# Recognition of a bacteriohemerythrin by a helical minibinder

The target was bacteriohemerythrin from an uncultured Anaeromusa species: MMKMAFMEWCDKYMLGLKEVDEQHEQLFDIVNQLHQAVVEGADQSVVGAILDDLIDYTVDHFATEERLFLAQEYPQYEEHKKEHDLLTQQALEIQEKFRAKEITVTFELLDFLSDWLKNHTTDSDLKYAQFSAISKS

The starting design was a minibinder of 86 residues: MSISERLKELVERVYEAYQKSGSEEYREEFLALYEQKQMAQEMFSESLEEGGEDQEEIEEIYEEAQQFMFSEFERLLERMEAALNQ

A model of the two together, with the target as the first chain:
């Protein structure tokens, strides 16, 4: 049977920045992999590997965005970076607790990640994309 | 607490119970209900995005769907908890 994706990638998330758009789509995919593994009751080693991939990719993605911000002297760099730093801190804490077997990946956590990624892409990243487009014109 | 929030919490409890049971039957039942819940949520979201003057009716239909899903998950949880306590 065809299953609906937990996070459906579509045009409303497209910012028009090739590298960023590709990385956002990949983030959606990794979150979908994590969600599917959890829902199907996959072994904790499998869930943990996907969680590690998600966190690693997220950190690398934030580094990519921050490099672009600095290159273009994006005026809202500090505010945007604070959002990145907060999520990174939360993600690393979750990873540590998961490895220590103190927590599991819950549906509440999956909803948080989904909401965060959707909101960040359509608000903070959109503001950067709009700045970048104006700067190029 | 809204029905949406109550449903999320109940789904988590049902999930934890099915994990503890190790039962393939309960796994299949959970997955079927969970997929129905996700489908209803997607249909609701698509209906709201289309807009129109019947937004209040759409919200009422979705609330009724959530109440139905809540009762189905509740029944499943009761069955699983009874089995785990044997």
């Amino acid at each position: 049977m065809m299953k609906m994706a937990f996070m459906e990638w579509c045009d409303k998330y497209m910012l028009g920045l090739k590298e960023v758009d590709e990385q956002h789509e990949q983030l959606f995919d990794i979150v979908n992999q994590l969600h599917q593994a959890v829902v199907e009751g996959a072994d904790q080693s499998v869930v943990g590997a996907i969680l590690d991939d998600l966190i690693d990719y997220t950190v690398d993605h934030f580094a990519t965005e921050e490099r672009l911000f600095l290159a273009q002297e994006y005026p809202q760099y500090e505010e945007h970076k604070k959002e990145h730093d907060l999520l990174t801190q939360q993600a690393l804490e979750i990873q540590e607790k998961f490895r220590a077997k103190e927590i599991t990946v819950t549906f509440e956590l999956l909803d948080f990640l989904s909401d965060w990624l959707k909101n960040h892409t359509t608000d903070s990243d959109l503001k950067y994309a709009q700045f970048s487009a104006i700067s190029k014109s | 607490m809204s029905i949406s929030e109550r449903l999320k919490e109940l789904v988590e409890r049902v999930y934890e119970a099915y994990q503890k049971s190790g039962s393939e039957e309960y796994r299949e039942e959970f997955l079927a209900l969970y997929e129905q819940k996700q489908m209803a949520q997607e249909m609701f979201s698509e209906s709201l995005e289309e807009g129109g003057e019947d937004q209040e009716e759409i919200e009422e239909i979705y609330e009724e769907a959530q109440q139905f899903m809540f009762s189905e998950f509740e029944r499943l949880l009761e069955r699983m908890e009874a089995a785990l306590n044997q």

Every structure here was computed, and every binding outcome was inferred from those models rather than measured.

The site joined two helical stretches of the target, one bearing His35, Val38 and Val39, the other Phe107 and Asp111. The binder's first helix met this surface with Lys8, Glu12, Tyr15 and Tyr18, and its second with Arg27, Phe30, Leu31 and Tyr34. Farther along the second helix, Glu42 and Glu49 reached target Met4 and Lys12. Each round made substitutions in the best design so far, called the template.

## The valine patch and its polar surroundings

Round 1 combined Tyr15Ile, Arg27Tyr and Phe30Met, and predicted binding was greatly reduced. Binder Tyr15 had rested against target Val38, Val39 and Phe107 while hydrogen-bonding to the Val38 backbone. Binder Arg27 had bonded to the backbone of target Glu40, and binder Phe30 had leaned on target Phe107. The variant could not be placed reliably and was set aside. Isoleucine offers neither a ring nor a hydroxyl, a plausible cost, but any of the substitutions could have contributed.

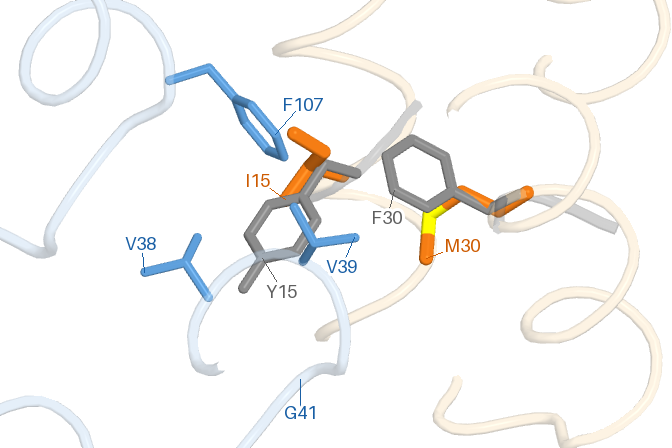
Tyr15Ile and Phe30Met are laid onto the template's pose, with old side chains in gray, new ones in orange and target Val38, Val39, Gly41 and Phe107 in blue. These views use one predicted model apiece and draw its polar contacts as dashes; a bond that most other predictions lack is treated as absent in the text.

Round 2 tested Glu49Lys alone, which sharply reduced predicted binding. The glutamate, on the binder's second helix, had formed a salt bridge with target Lys12. Reversing its charge would bring two positive groups together, which probably explains why no dependable bound arrangement emerged. The template kept Glu49.

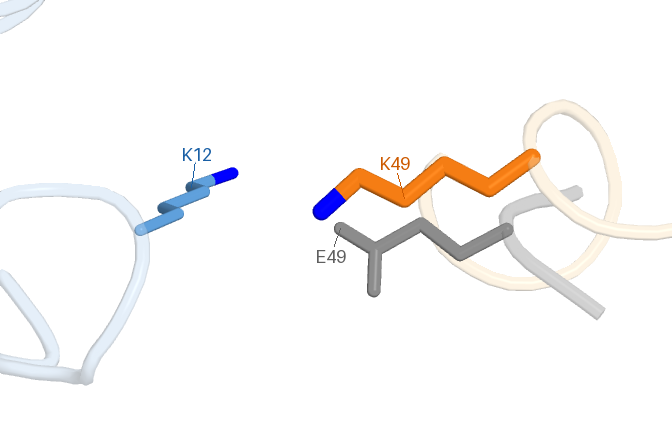
Glu49Lys is shown beside target Lys12.

In round 3, Glu12Met, Glu35Asp and Glu42Asp together reduced predicted binding by a wide margin. Binder Glu12 had touched target Phe107 and hydrogen-bonded to its backbone, a role methionine is poorly equipped to fill. Binder Glu35 had only grazed target Lys3, while binder Glu42 lay against target Met4. With the variant's position uncertain, these effects could not be separated, and the starting design remained the template.

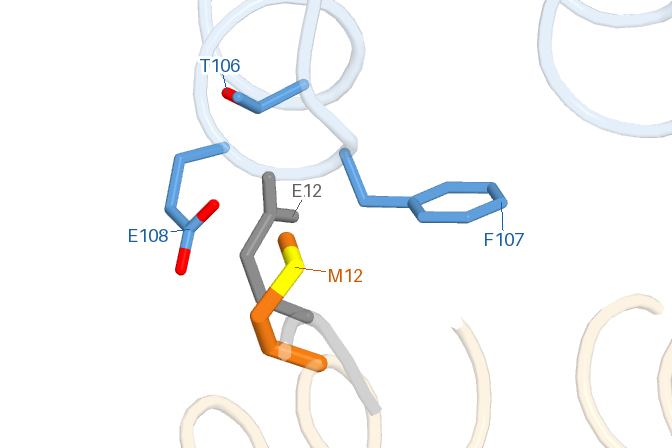
Glu12Met is shown with target Thr106, Phe107 and Glu108.

## The surface around target Phe107

Round 4 introduced Glu12Gln, and predicted binding improved. The glutamine preserved the hydrogen bond to the backbone of target Phe107, while its packing shifted from that residue to target Thr106. Elsewhere, binder Met39 came into contact with target Met4. Glutamine has the reach of glutamate without the charge, which may suit a surface carrying the target's acidic Glu108 and Asp111. This variant became the template.

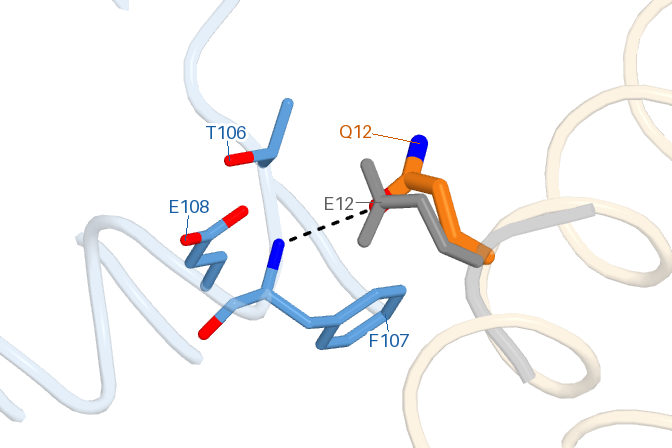
Glu12Gln appears beside target Thr106, Phe107 and Glu108.

Round 5 paired Tyr15Val with Tyr34Ile and brought a large reduction in predicted binding. The tyrosines, on different binder helices, had both contacted target Val39 and Phe107, and binder Tyr34 had also touched and hydrogen-bonded to target His35. Short, beta-branched side chains would probably leave this surface uncovered, and they are less comfortable in helices. No convincing complex was modelled, and the pair was dropped.

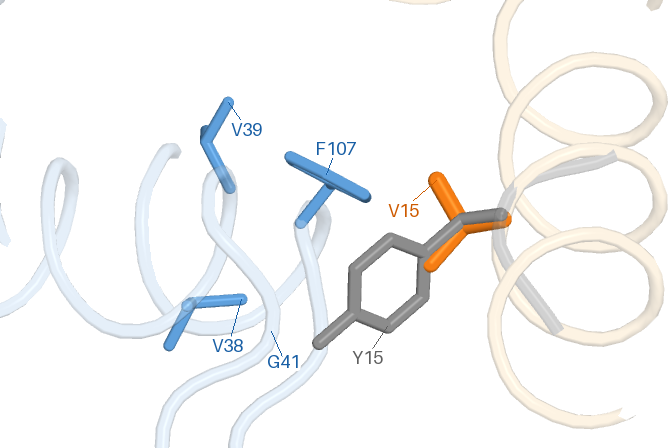
Tyr15Val is laid onto the template's pose near target Val38, Val39, Gly41 and Phe107.

With Tyr15Val, Tyr34Leu and Glu42Met in round 6, predicted binding was strongly reduced. Leucine suits a helix better than isoleucine, and methionine could in principle have replaced binder Glu42 against target Met4, yet the variant found no reliable placement. As in the previous round, both tyrosines were gone, suggesting that hydrophobicity alone could not replace their rings and hydrogen bonds. The template stood.

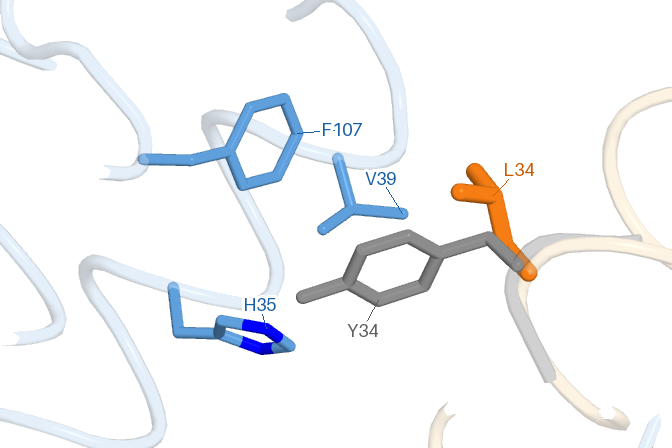
Tyr34Leu is overlaid on the template's pose with target His35, Val39 and Phe107.

Round 7 brought together Lys8Arg, Phe68Ala and Glu78Ala, which improved predicted binding. Binder Lys8 had formed a salt bridge with target Asp111. Arginine kept it and also lay against target Phe107, Glu108 and Asp111, as its broad, flat guanidinium group is well shaped to do. Positions 68 and 78, on the binder's third helix, made no lasting contact with the target before or after. Arginine offered the most visible explanation, although an indirect effect of the alanines could not be excluded. All three substitutions entered the template.

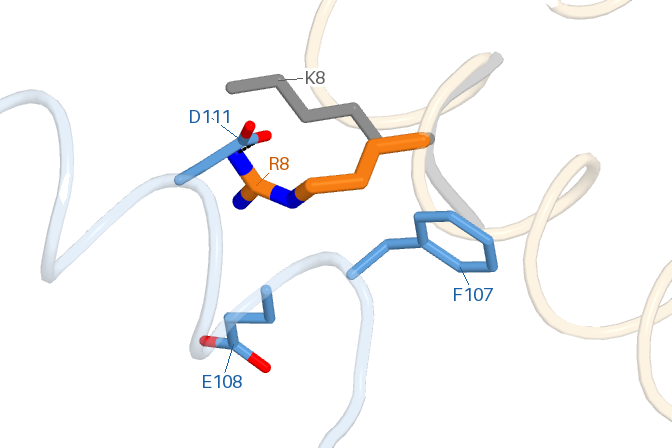
Lys8Arg is shown with target Phe107, Glu108 and Asp111.

## The flanks at target Lys12 and Asp111

Round 8 tried Glu42Thr with Glu49Leu, and predicted binding was much reduced. Binder Glu42 had contacted target Met4, and binder Glu49 had lain alongside target Lys12 and paired with its charge. Leucine might retain the nonpolar contact but cannot form the salt bridge. The variant had no trustworthy docking position and was discarded. Together with round 2, this suggested a need for charge pairing at position 49, though the threonine may also have mattered.

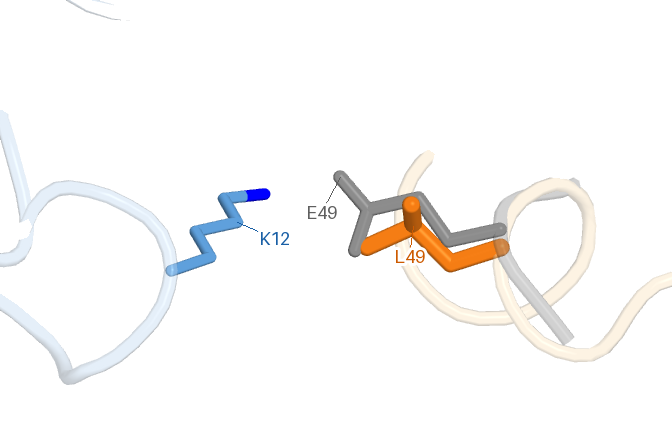
Glu49Leu is laid onto the template's pose beside target Lys12.

Arg8Phe, Tyr15Ala and Glu35Gln, combined in round 9, steeply reduced predicted binding. Phenylalanine could not reproduce the salt bridge from binder Arg8 to target Asp111, and alanine removed most of the side chain that had covered the target's valines. Binder Glu35 had by now been touching target Met2 and bonding to the backbone of target Lys3. Whether glutamine could do likewise was unclear, because the modelled complex was unreliable. None of these substitutions was kept.

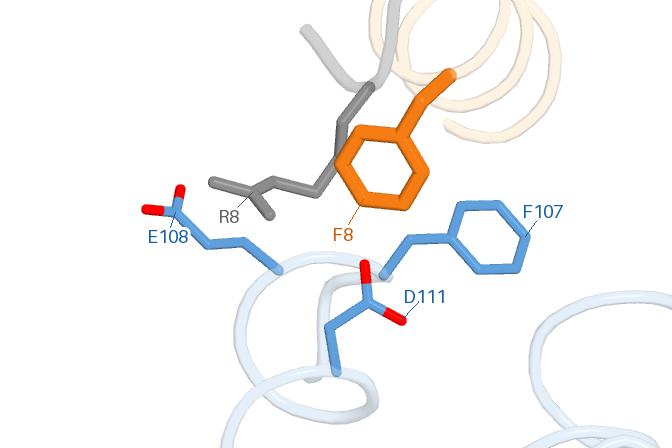
Arg8Phe appears with target Phe107, Glu108 and Asp111.

## Between target His35, Val39 and Phe107

Round 10 joined Val11Tyr to Tyr34Thr, leaving predicted binding greatly reduced. Binder Val11 had sat against target Phe107, and binder Tyr34 had spanned target Met2, His35, Val39 and Phe107. Tyrosine may have crowded the space that valine occupied, while threonine was probably too short to reach the old partners of position 34. No well-defined complex was available to distinguish these possibilities, and the template was retained.

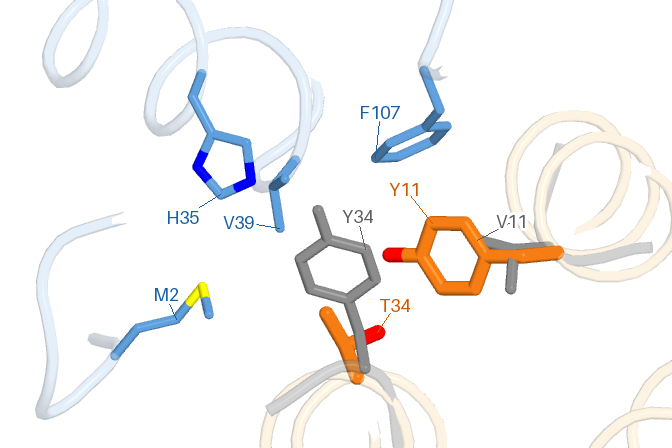
Tyr34Thr and Val11Tyr are overlaid on the template's pose with target Met2, His35, Val39 and Phe107.

Round 11 made the single substitution Tyr15Ser, and predicted binding was sharply reduced. Serine still touched target Phe107, but lost the contacts with target Val38 and Val39 and the hydrogen bond to the Val38 backbone. The effect spread: binder Tyr18 lost its bond to the backbone of target Gly41, and binder Tyr34 parted from target Met2. A hydroxyl on a short side chain was evidently insufficient. The ring probably both covered the valines and carried the hydroxyl to its partner. Tyr15 stayed in the template.

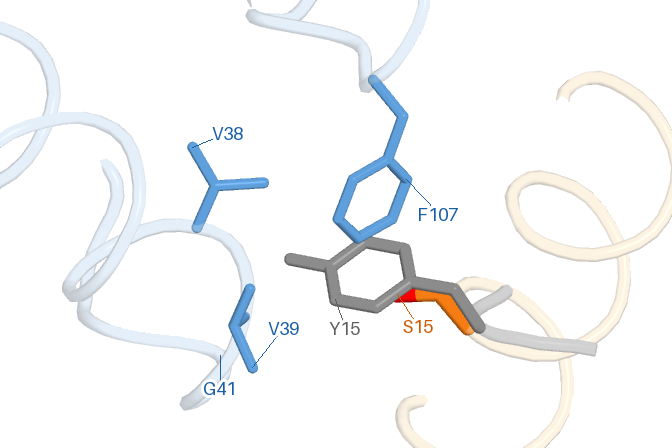
Tyr15Ser is shown with target Val38, Val39, Gly41 and Phe107.

In round 12, Tyr15Leu, Arg27Lys and Tyr34His produced a large reduction in predicted binding. The binder was modelled in a different position, with these residues away from their former partners around target Val39. Its Leu15 met target Ile50 and Asp53, and its Lys27 touched target Val46 and formed a salt bridge with target Asp43. Its His34 lay against target Ala49 and Asp52, hydrogen-bonding to the target's Ala49 backbone and Asp53. These reasonable-looking contacts apparently did not compensate for the original ones, and the variant was not adopted.

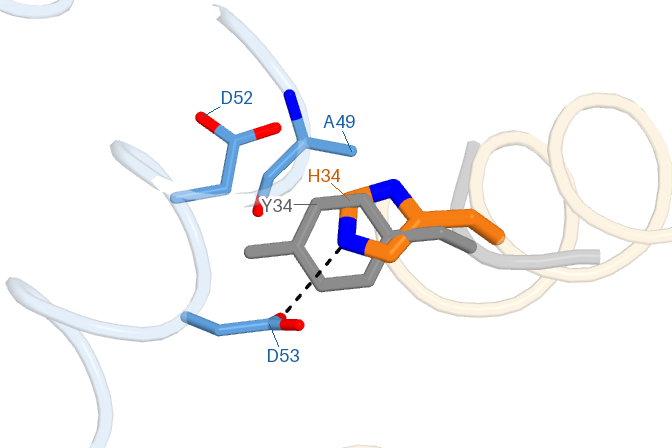
Tyr34His is shown with target Ala49, Asp52 and Asp53, with the template laid onto the variant's pose.

Round 13 examined Tyr34Asp by itself, and predicted binding was severely reduced. The substitution removed the ring that had bridged target Met2, His35, Val39 and Phe107, along with the hydroxyl suited to bonding with His35. A short carboxylate would be costly to strip of water among such largely nonpolar neighbours. Lost packing and buried charge may both explain the lack of a credible complex. The template kept Tyr34.

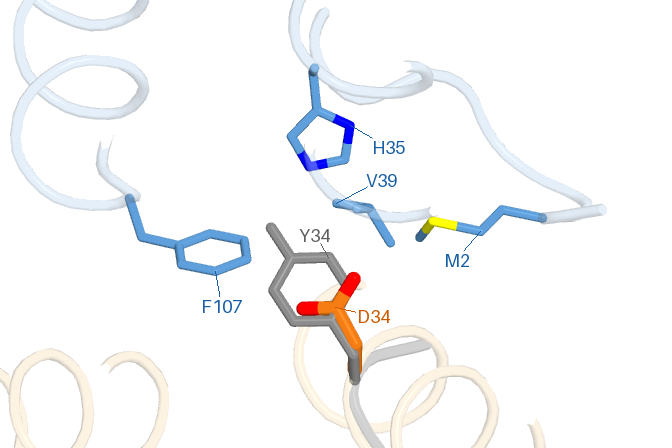
Tyr34Asp is laid onto the template's pose among target Met2, His35, Val39 and Phe107.

Round 14 combined Tyr34Trp, Gln38Asn and Glu49Asp, which greatly reduced predicted binding. Each preserved chemical class while altering size. Tryptophan is bulkier than tyrosine and would present a different hydrogen-bonding geometry to target His35, and aspartate might fall short of target Lys12. Binder Gln38 had merely brushed target Met2, Phe6 and His35. The variant could not be positioned with confidence, so the cause remained unresolved, and it was set aside.

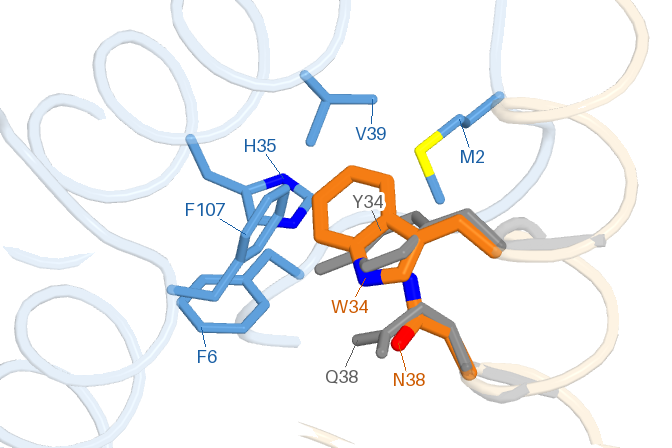
Tyr34Trp and Gln38Asn are overlaid on the template's pose with target Met2, Phe6, His35, Val39 and Phe107.

## The target's acidic edge and N-terminal loop

After Arg8Asn and Gln12His in round 15, predicted binding was strongly reduced. Asparagine lacks the length and charge with which binder Arg8 had engaged target Asp111 and its neighbours. Binder Gln12 had been touching target Thr106 and Phe107 and bonding to the latter's backbone, a geometry that a rigid imidazole might not reproduce. Either change could have accounted for the uncertain placement, and neither was carried forward.

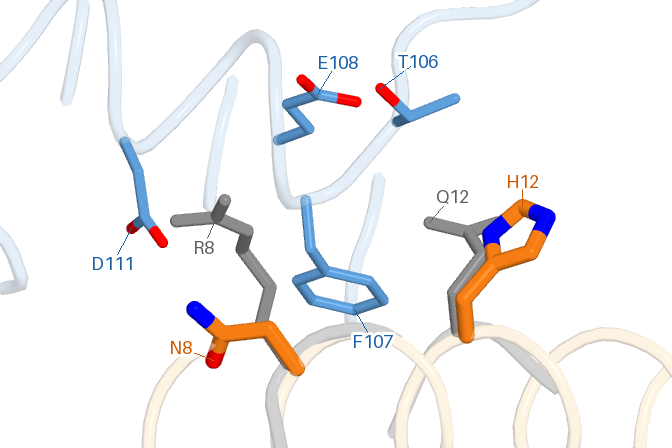
Gln12His and Arg8Asn appear with target Thr106, Phe107, Glu108 and Asp111.

Round 16 paired Gln38Leu with Glu42Asn, and predicted binding improved. Where glutamine had made only glancing contact, binder Leu38 nestled against Met2 and Met4 in the target's N-terminal loop. Binder Asn42 maintained the contact with target Met4, and binder Glu35 gained a hydrogen bond to that residue's backbone. Leucine plausibly gave the flexible methionines a nonpolar surface to settle on, although its contribution was not separated from that of the asparagine. Both substitutions were kept.

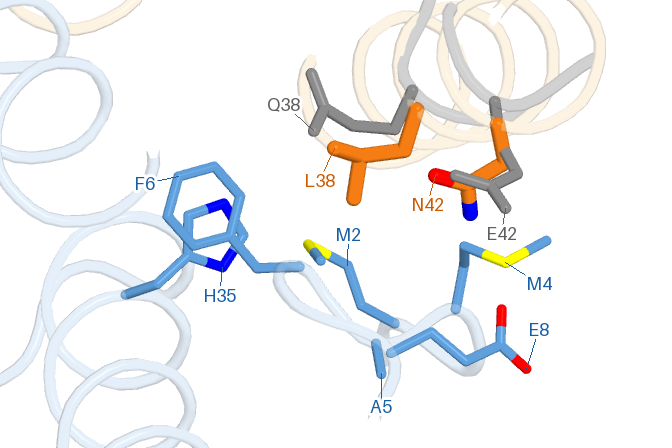
Gln38Leu and Glu42Asn are shown with target Met2, Met4, Ala5, Phe6, Glu8 and His35.

## The interface as a whole

The design from round 16 was the best overall: MSISERLRELVQRVYEAYQKSGSEEYREEFLALYEQKLMAQNMFSESLEEGGEDQEEIEEIYEEAQQAMFSEFERLLARMEAALNQ

It carried Lys8Arg, Glu12Gln, Gln38Leu, Glu42Asn, Phe68Ala and Glu78Ala. Its predicted binding was greatly improved over the starting design, and its interface was modelled with confidence.

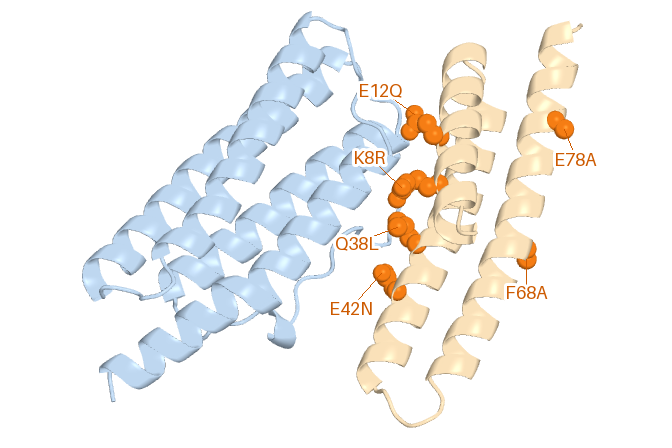
The whole final complex is shown with the target in pale blue, the binder in pale orange and the side chains that differ from the start as orange spheres.

The predictions favored a binder that covered target Val39 and Phe107 with tyrosines at positions 15 and 34, each combining ring packing with a hydrogen bond. Binder Val11, Phe30 and Leu31 completed this nonpolar centre, and binder Tyr18 and Arg27 bonded to the nearby target backbone, though none of these five was tested alone.

Around the centre, the models preferred a neutral glutamine at binder position 12 and a glutamate at 49 facing target Lys12. On the evidence of combined substitutions, they also favored arginine at 8 against target Asp111, and leucine at 38 with asparagine at 42 along the target's N-terminal loop, beside binder Glu35 and Met39. The clearest changes to avoid were small polar replacements for either central tyrosine and charge reversal at 49. Every variant that replaced binder Tyr15, Tyr34 or Glu49, even with a chemically similar residue, was predicted to bind far less well.